Fitting an antibody to a mixed oily and polar surface

How can antibody loops cover a helix studded with isoleucines while also satisfying the acidic residues and serine-rich loop around it? This is the problem posed by a trafficking protein particle complex subunit from Streblomastix strix. All structures and binding outcomes here come from computation, and none is measured.

Target sequence: MVGLSSLWIISSSGSLIYKKDFGKVPPLSETDVLIIGSIFFSQHIISKRWSPVPNSTSGFETIETDEFRVQCLLTPTDITFFIVADLDAKNLQLILQKVYEHYSDYVNKNPFYIPGQPIKCPMFDQKIALLQ

Starting antibody Fv: VH: EVQLQESGPSLVKPSQTLSLTCSVTGDSVTRSISSWIRKFPGNKLEYMGYIFSKEFLYYHPSLKSRISITRDTSKNQYYLQLNSVTTEDTATYYCASKGSEVWGAGTTVTVSS VL: DIVLTQSPATLSVTPGDSVSLSCRASQSVRRMLHWYQQKSHESPRLLIKYATELVSGIPSRFSGSGSGTDFTLSINSVETEDFGMYFCQQLGGPPLTFGGGTKLEIK

Modelled complex:
Amino acid sequence: MVGLSSLWIISSSGSLIYKKDFGKVPPLSETDVLIIGSIFFSQHIISKRWSPVPNSTSGFETIETDEFRVQCLLTPTDITFFIVADLDAKNLQLILQKVYEHYSDYVNKNPFYIPGQPIKCPMFDQKIALLQ
Amino acid sequence: EVQLQESGPSLVKPSQTLSLTCSVTGDSVTRSISSWIRKFPGNKLEYMGYIFSKEFLYYHPSLKSRISITRDTSKNQYYLQLNSVTTEDTATYYCASKGSEVWGAGTTVTVSS
Amino acid sequence: DIVLTQSPATLSVTPGDSVSLSCRASQSVRRMLHWYQQKSHESPRLLIKYATELVSGIPSRFSGSGSGTDFTLSINSVETEDFGMYFCQQLGGPPLTFGGGTKLEIK
């Protein structure tokens, strides 16, 4: 059981461009996610993103609450990915890496996609739906 | 629907501790960022801080030495504690959730001798 | 800290007028800016998310524009219920900050 609740993608301009609900009622509102993202973004702007130093170069961070876990990824192009999942969910960093690969393959390489707009890419949706 | 209600004293003496409670209904305090915001008499708003989890919280730098935001998940409440208040802490205090999309009604606190 | 400067501080208008309220950030906040309305004796109400997104249930006479450092809230044909305070808030970086507000009042 993977235990995913929701996936959120925030563009470099700060707009919500994708949301996928895997559960009944996802925790966190869009604005909650954006506040977490802005703090995460501010903390990582100065940090060693893309540094050759082990354990710090990719912009990953995990936040754990009493009820759920949030895995965050900030990319070099300032796109922010969040997965919200159960406390016992495993491999969230690997799952986010897969999401980023799907984004690169099916959204960035889509000649009809306009960056900053909501993602409307059926193959991407299919790949995200398979993460469960 | 989410509703928030502040409670606590309306008058606090200088050097005392201001303690406020936010009671939340319609959702769990564990499912969103729980914040405190205050509005000073001149209509200036200050985002005081928030709690998301025991290990993920934020305090405004000017308040960091004297503010504490905590929660009790079994009561579905969260709290503001502001130590060593002065008359400059006189304000209307709001609790807010869902990243400031939902606000309580506010409670006015006067700090005076 | 990211400073948000709102202008004008007070705007006196007659119902039916169209108005624009300004919010300028001291550094880029991208699109991470919200607009709130606060009427007398009420709590703030979110009008616009992320600079331009009208919140469900808010009248279409409200609109937002801008990105980066310069943002505008527009009210097309002000109604009597629109009088009150308007605040911008940035979510682009901590500390999260608000503008000083614009008071929209009846002429």

Residues are numbered sequentially along each chain, not by an antibody convention. Each variant is compared with the parent, the best design so far.

Would heavy-chain S32G with K98S make a stronger or weaker candidate?

Result: Stronger, by prediction, and both changes are kept. These CDR-H1 and CDR-H3 positions only graze target D32, before and after, but light-chain R31 gains contact with target G14 and S15. Smaller side chains may let the loops settle closer.

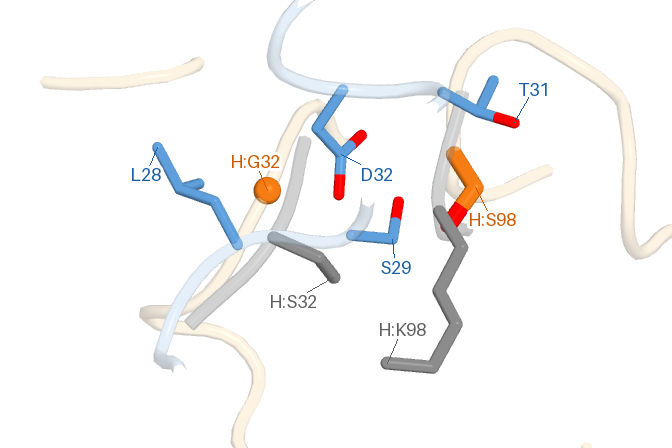
Heavy-chain S32G and K98S near target L28, S29, T31 and D32, with old side chains gray, new ones orange and target residues blue. Only one of the repeated predictions is pictured each time, with dashes for its possible hydrogen bonds; the discussion ignores those that don't recur across predictions.

If the parent acquires heavy-chain R31Y and light-chain R30Q, which way does binding move?

Result: Downward, the model suggests. Heavy-chain Y31 trades target P27 for E67. In CDR-L1, glutamine loses arginine's hydrogen bond to the target S12 backbone and its contact with F41, perhaps for lack of reach.

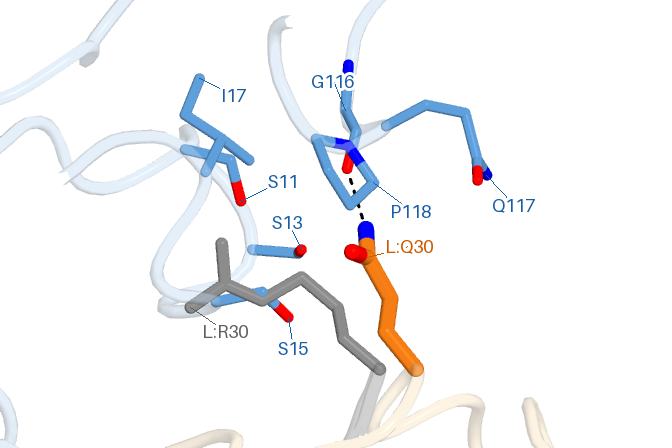
Light-chain R30Q near target S11, S13 and S15, with the parent overlaid on the new pose.

After heavy-chain G32S and I33L plus light-chain M32F, how well does the antibody bind?

Result: Far less well, by prediction, with no reliable placement on the target. In the parent, heavy-chain I33 lies against target I35 and I36, where a differently branched side chain might fit badly, but the cause is unresolved.

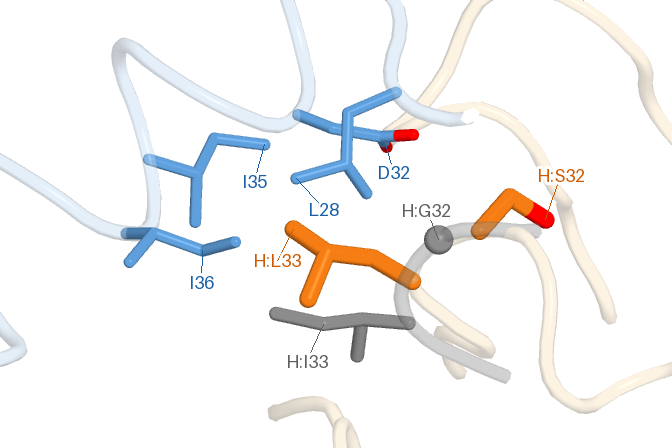
Heavy-chain I33L and G32S near target L28, D32, I35 and I36.

How does a variant with heavy-chain Y50R and S53G plus light-chain L91R compare?

Result: It is predicted to bind far more weakly, and its position is uncertain. The parent's heavy-chain Y50 and light-chain L91 cover target I39 and I35, so arginines would plausibly bury charge against hydrocarbon. Heavy-chain S53, which meets target T65, also loses its side chain.

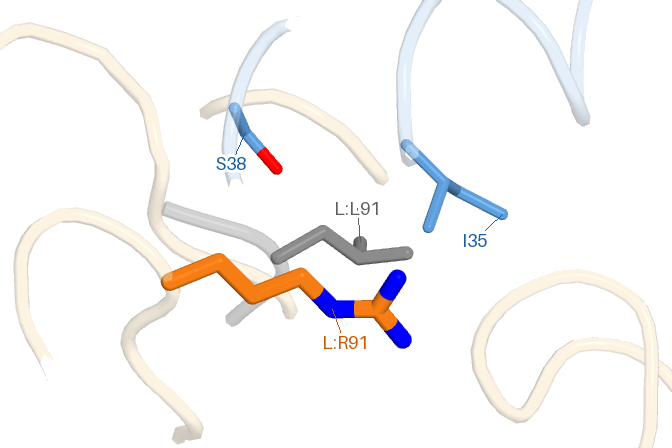
Light-chain L91R near target I35 and S38.

How would light-chain P95N alter the interaction?

Result: It is expected to strengthen it, and the change is kept. Neither residue at this CDR-L3 position steadily touches the target, so contacts do not explain the gain. Replacing proline may relax the loop.

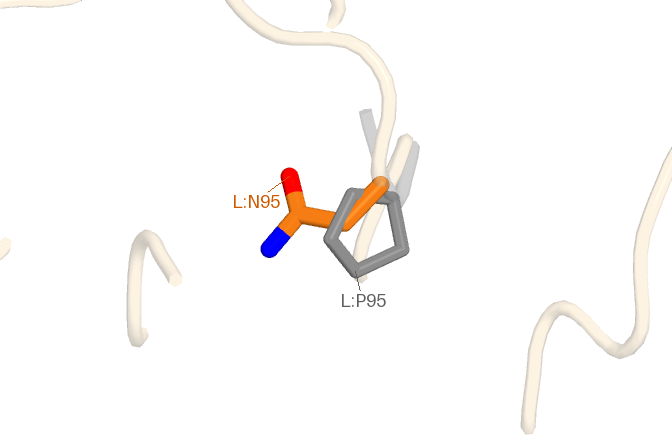
Light-chain P95N, with no target residue close enough to draw.

Would light-chain R31N with G92L make a stronger or weaker candidate?

Result: Neither; it is computed to be about equivalent, so the parent stays. Asparagine, like arginine, hydrogen bonds to the target's S13–S15 loop. Light-chain L92 adds a backbone bond to target I39, without evident net benefit.

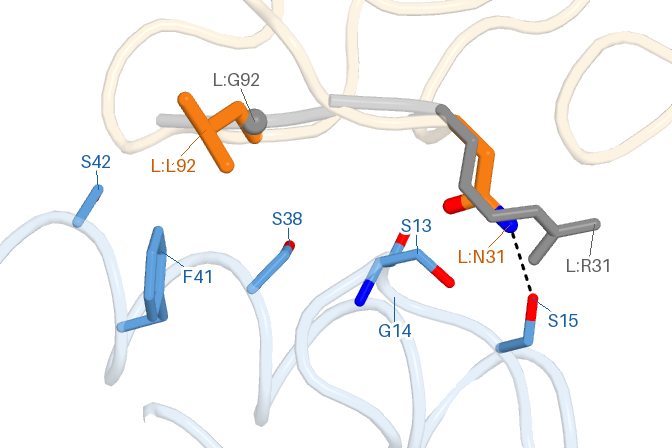
Light-chain R31N and G92L near target S13, G14, S15 and S38.

With heavy-chain F56E and light-chain R30I and L91Y, which way does binding move?

Result: Sharply downward, in the model. In CDR-H2, glutamate keeps target I63 but loses I36 and I39, an oily patch that probably disfavors charge. Light-chain I30 gives up target S12 and F41, while Y91 adds L34.

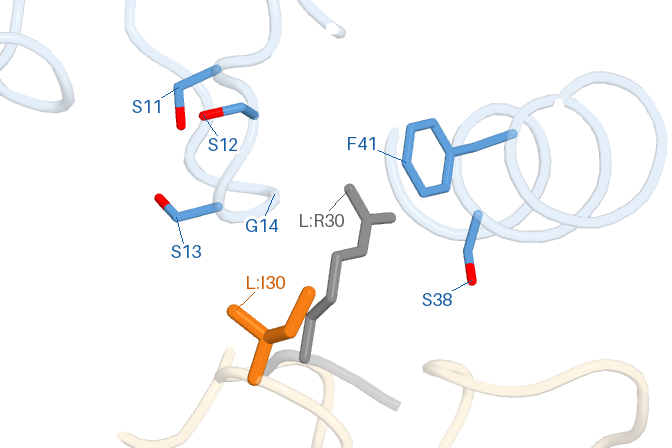
Light-chain R30I near target S12, S13 and F41.

After heavy-chain Y50H and G99L plus light-chain R30P, how well does the antibody bind?

Result: Probably far less well, as no dependable complex is predicted. Histidine offers less oily surface for target I39, leucine may crowd CDR-H3 beside target D32 and I35, and proline cannot donate arginine's hydrogen bond. Any could contribute.

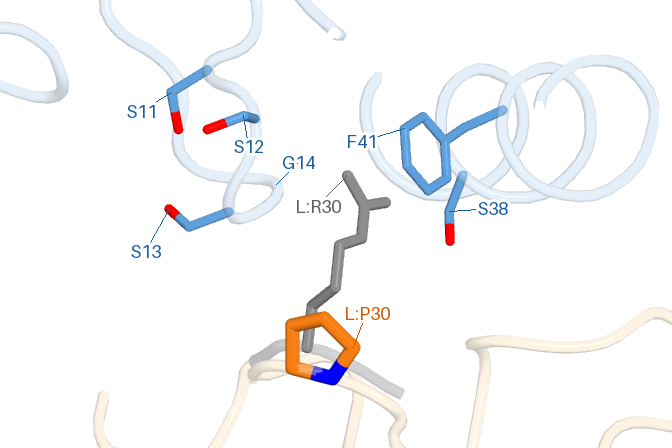
Light-chain R30P near target S12, S13 and F41, with the variant overlaid on the parent's pose.

How does a variant with heavy-chain S28Y and light-chain G92S compare?

Result: Its predicted binding roughly matches the parent's, and it is set aside. Heavy-chain position 28 still only brushes target E67. Light-chain S92 gains hydrogen bonds to target S42, which may merely replace bonds to water.

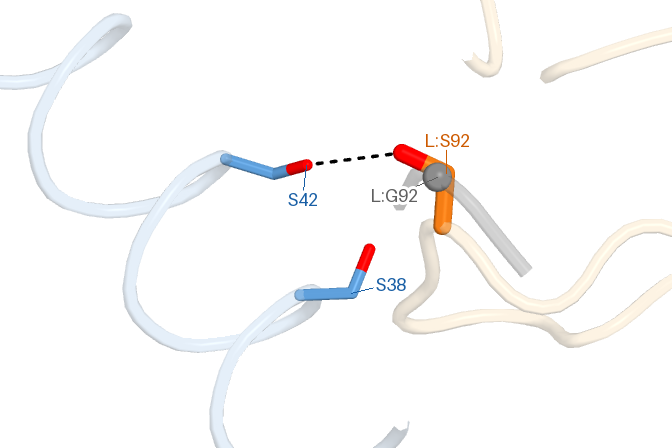
Light-chain G92S near target S38 and S42.

How would heavy-chain F52L with light-chain R30Y and G93N alter the interaction?

Result: It is expected to weaken it greatly. In CDR-H2, F52 fills a hollow of target L28, I36, I63, T65 and F68; leucine, seemingly too small, reaches only I36 and T65. Light-chain Y30 also loses target S12 and F41, while N93 stays peripheral.

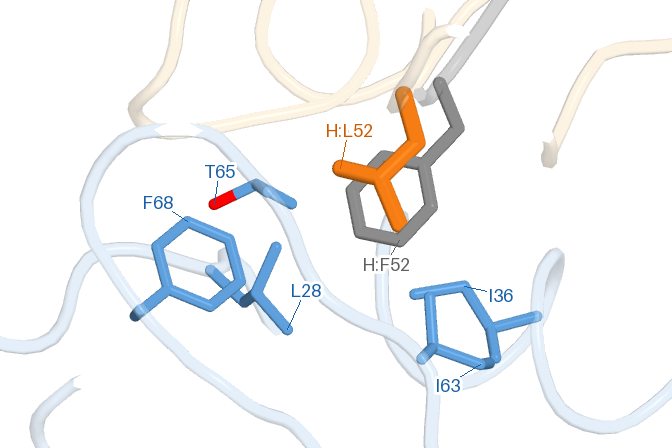
Heavy-chain F52L among target L28, I36, I63, T65 and F68.

Would light-chain M32F alone make a stronger or weaker candidate?

Result: Neither; predicted binding is about level, and the parent stays. The CDR-L1 ring keeps methionine's contacts with target G14 and S38 and adds L34. Lost hydrogen bonds to target D32 and S15 elsewhere may offset this.

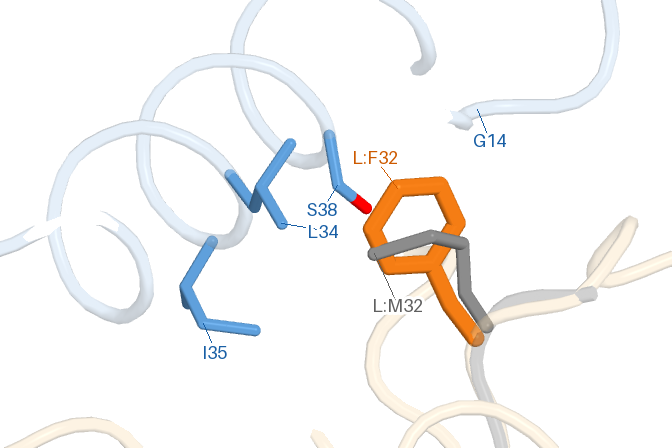
Light-chain M32F near target G14, L34, I35 and S38.

If the parent acquires heavy-chain G32S and E55R plus light-chain G93S, which way does binding move?

Result: Steeply downward, by prediction. None of these positions touches the target firmly, so their own contacts explain little. Heavy-chain I33 does lose target I36, and both variants restoring heavy-chain S32 fare badly, hinting that glycine suits this loop.

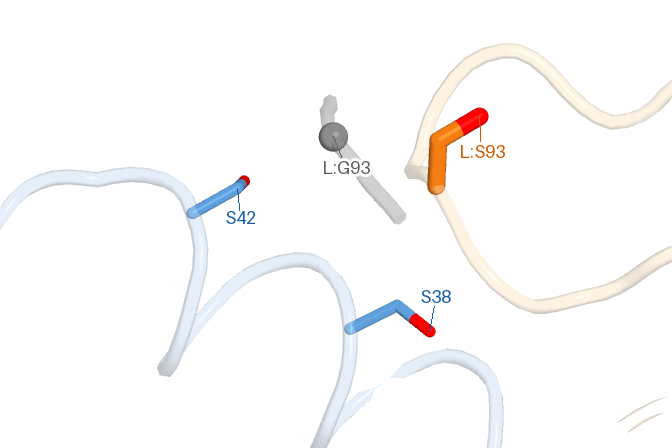
Light-chain G93S near target S38 and S42.

After heavy-chain G99V and light-chain R31G, how well does the antibody bind?

Result: Much less well, the model indicates. Valine gains contact with target I35, but glycine gives up the hydrogen bonds to target G14 and S15. Either that loss or crowding in CDR-H3 could be responsible.

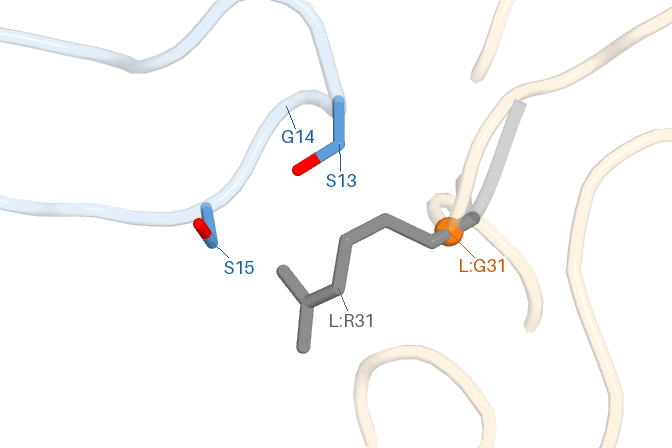
Light-chain R31G near target S13, G14 and S15.

How does a variant with heavy-chain R31K and Y50I plus light-chain M32S compare?

Result: It is predicted to bind much more weakly. Lysine keeps the charge but loses arginine's salt bridge to target E67. Isoleucine still meets target I39, while serine, probably too short, loses S38 and only skims G14.

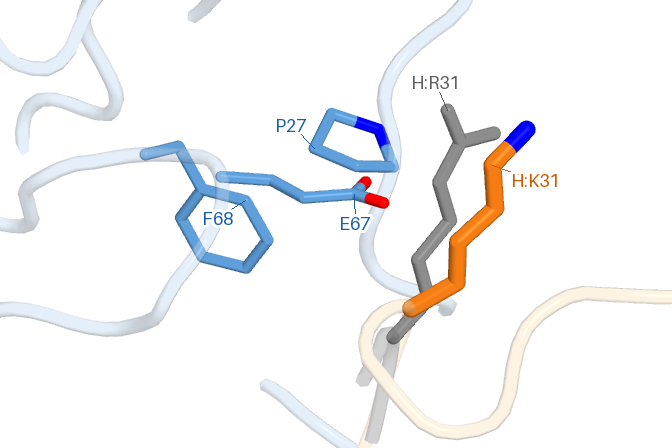
Heavy-chain R31K near target P27, E67 and F68.

How would light-chain M32F, G93S and L96F alter the interaction?

Result: They are expected to strengthen it, and all are kept. In CDR-L3, F96 reaches target I35 and I39, where leucine has no steady contact. F32 adds target L34 and I35, while S93 remains marginal. Since M32F alone is neutral, F96 is a plausible contributor, though it is never tested alone.

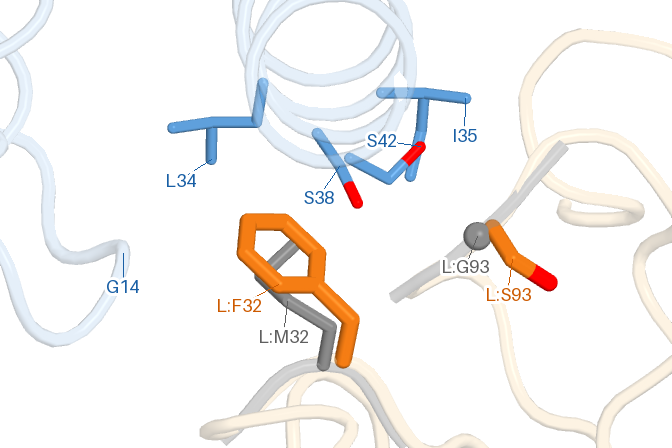
Light-chain M32F and G93S near target G14, L34, I35, S38 and S42.

Would heavy-chain Y50W and F56W with light-chain Y50F make a stronger or weaker candidate?

Result: Stronger, by prediction, and all carry forward. Heavy-chain W50 keeps target I39, while W56 retains I36, I39 and I63 and adds a hydrogen bond to E61. In CDR-L2, F50 extends from target L34 to T31 and I35. These rings may cover the oily surface more fully, though their shares cannot be separated.

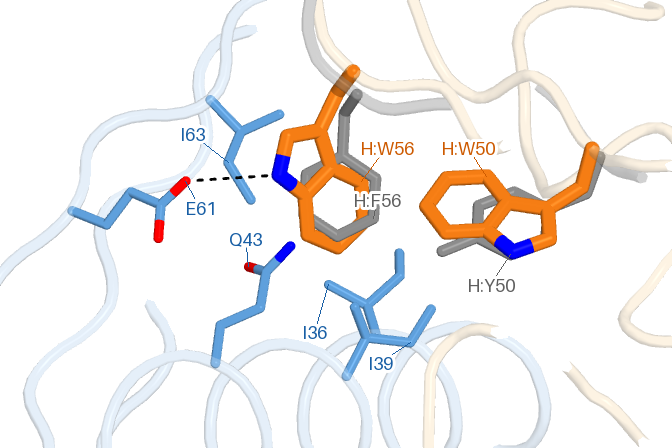
Heavy-chain F56W and Y50W near target I36, I39, E61 and I63.

With heavy-chain F52Y and light-chain L91V and F96Y, which way does binding move?

Result: Far downward, in the model. Heavy-chain Y52 loses target L28, light-chain V91 loses I35, and Y96 only grazes I35 and I39. The added hydroxyls probably suit these oily spots poorly, and valine may be too short.

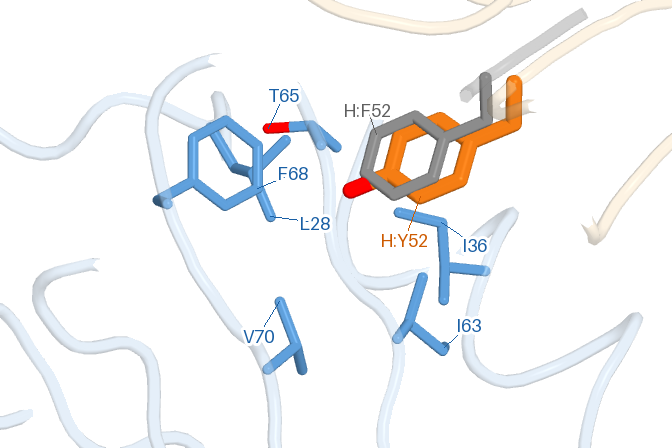
Heavy-chain F52Y among target L28, I36, I63, T65 and F68.

The best design carries heavy-chain S32G, Y50W, F56W and K98S with light-chain M32F, Y50F, G93S, P95N and L96F. Its modelled interface is confident, and its predicted binding far exceeds the starting antibody's.

Final antibody: VH: EVQLQESGPSLVKPSQTLSLTCSVTGDSVTRGISSWIRKFPGNKLEYMGWIFSKEWLYYHPSLKSRISITRDTSKNQYYLQLNSVTTEDTATYYCASSGSEVWGAGTTVTVSS VL: DIVLTQSPATLSVTPGDSVSLSCRASQSVRRFLHWYQQKSHESPRLLIKFATELVSGIPSRFSGSGSGTDFTLSINSVETEDFGMYFCQQLGSPNFTFGGGTKLEIK

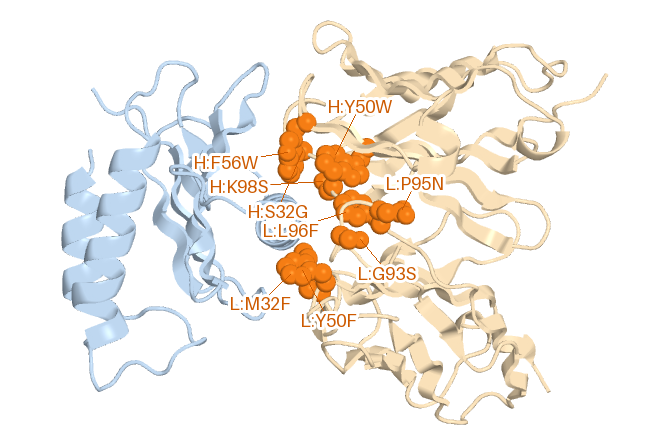
The final complex, with the target pale blue, the antibody pale orange and changed side chains as orange spheres.

What does this target want? The predictions favor broad hydrophobic cover of target L34, I35, I36, I39 and I63. Heavy-chain I33, W50 and W56 and light-chain F32, F50, L91 and F96 supply it, with heavy-chain F52 filling the hollow beside target F68.

At the rim, they favor hydrogen-bond donors: light-chain R30 for the target S12 backbone, light-chain R31 or perhaps asparagine for the adjoining loop, and heavy-chain T30 for target E67. Small residues appear to suit heavy-chain positions 32, 98 and 99, and asparagine is preferred to proline at light-chain 95.

They argue against placing charges or new hydroxyls on the oily core, shrinking the side chains that cover it, or replacing light-chain R30. These cautions are inferred from changes made in groups.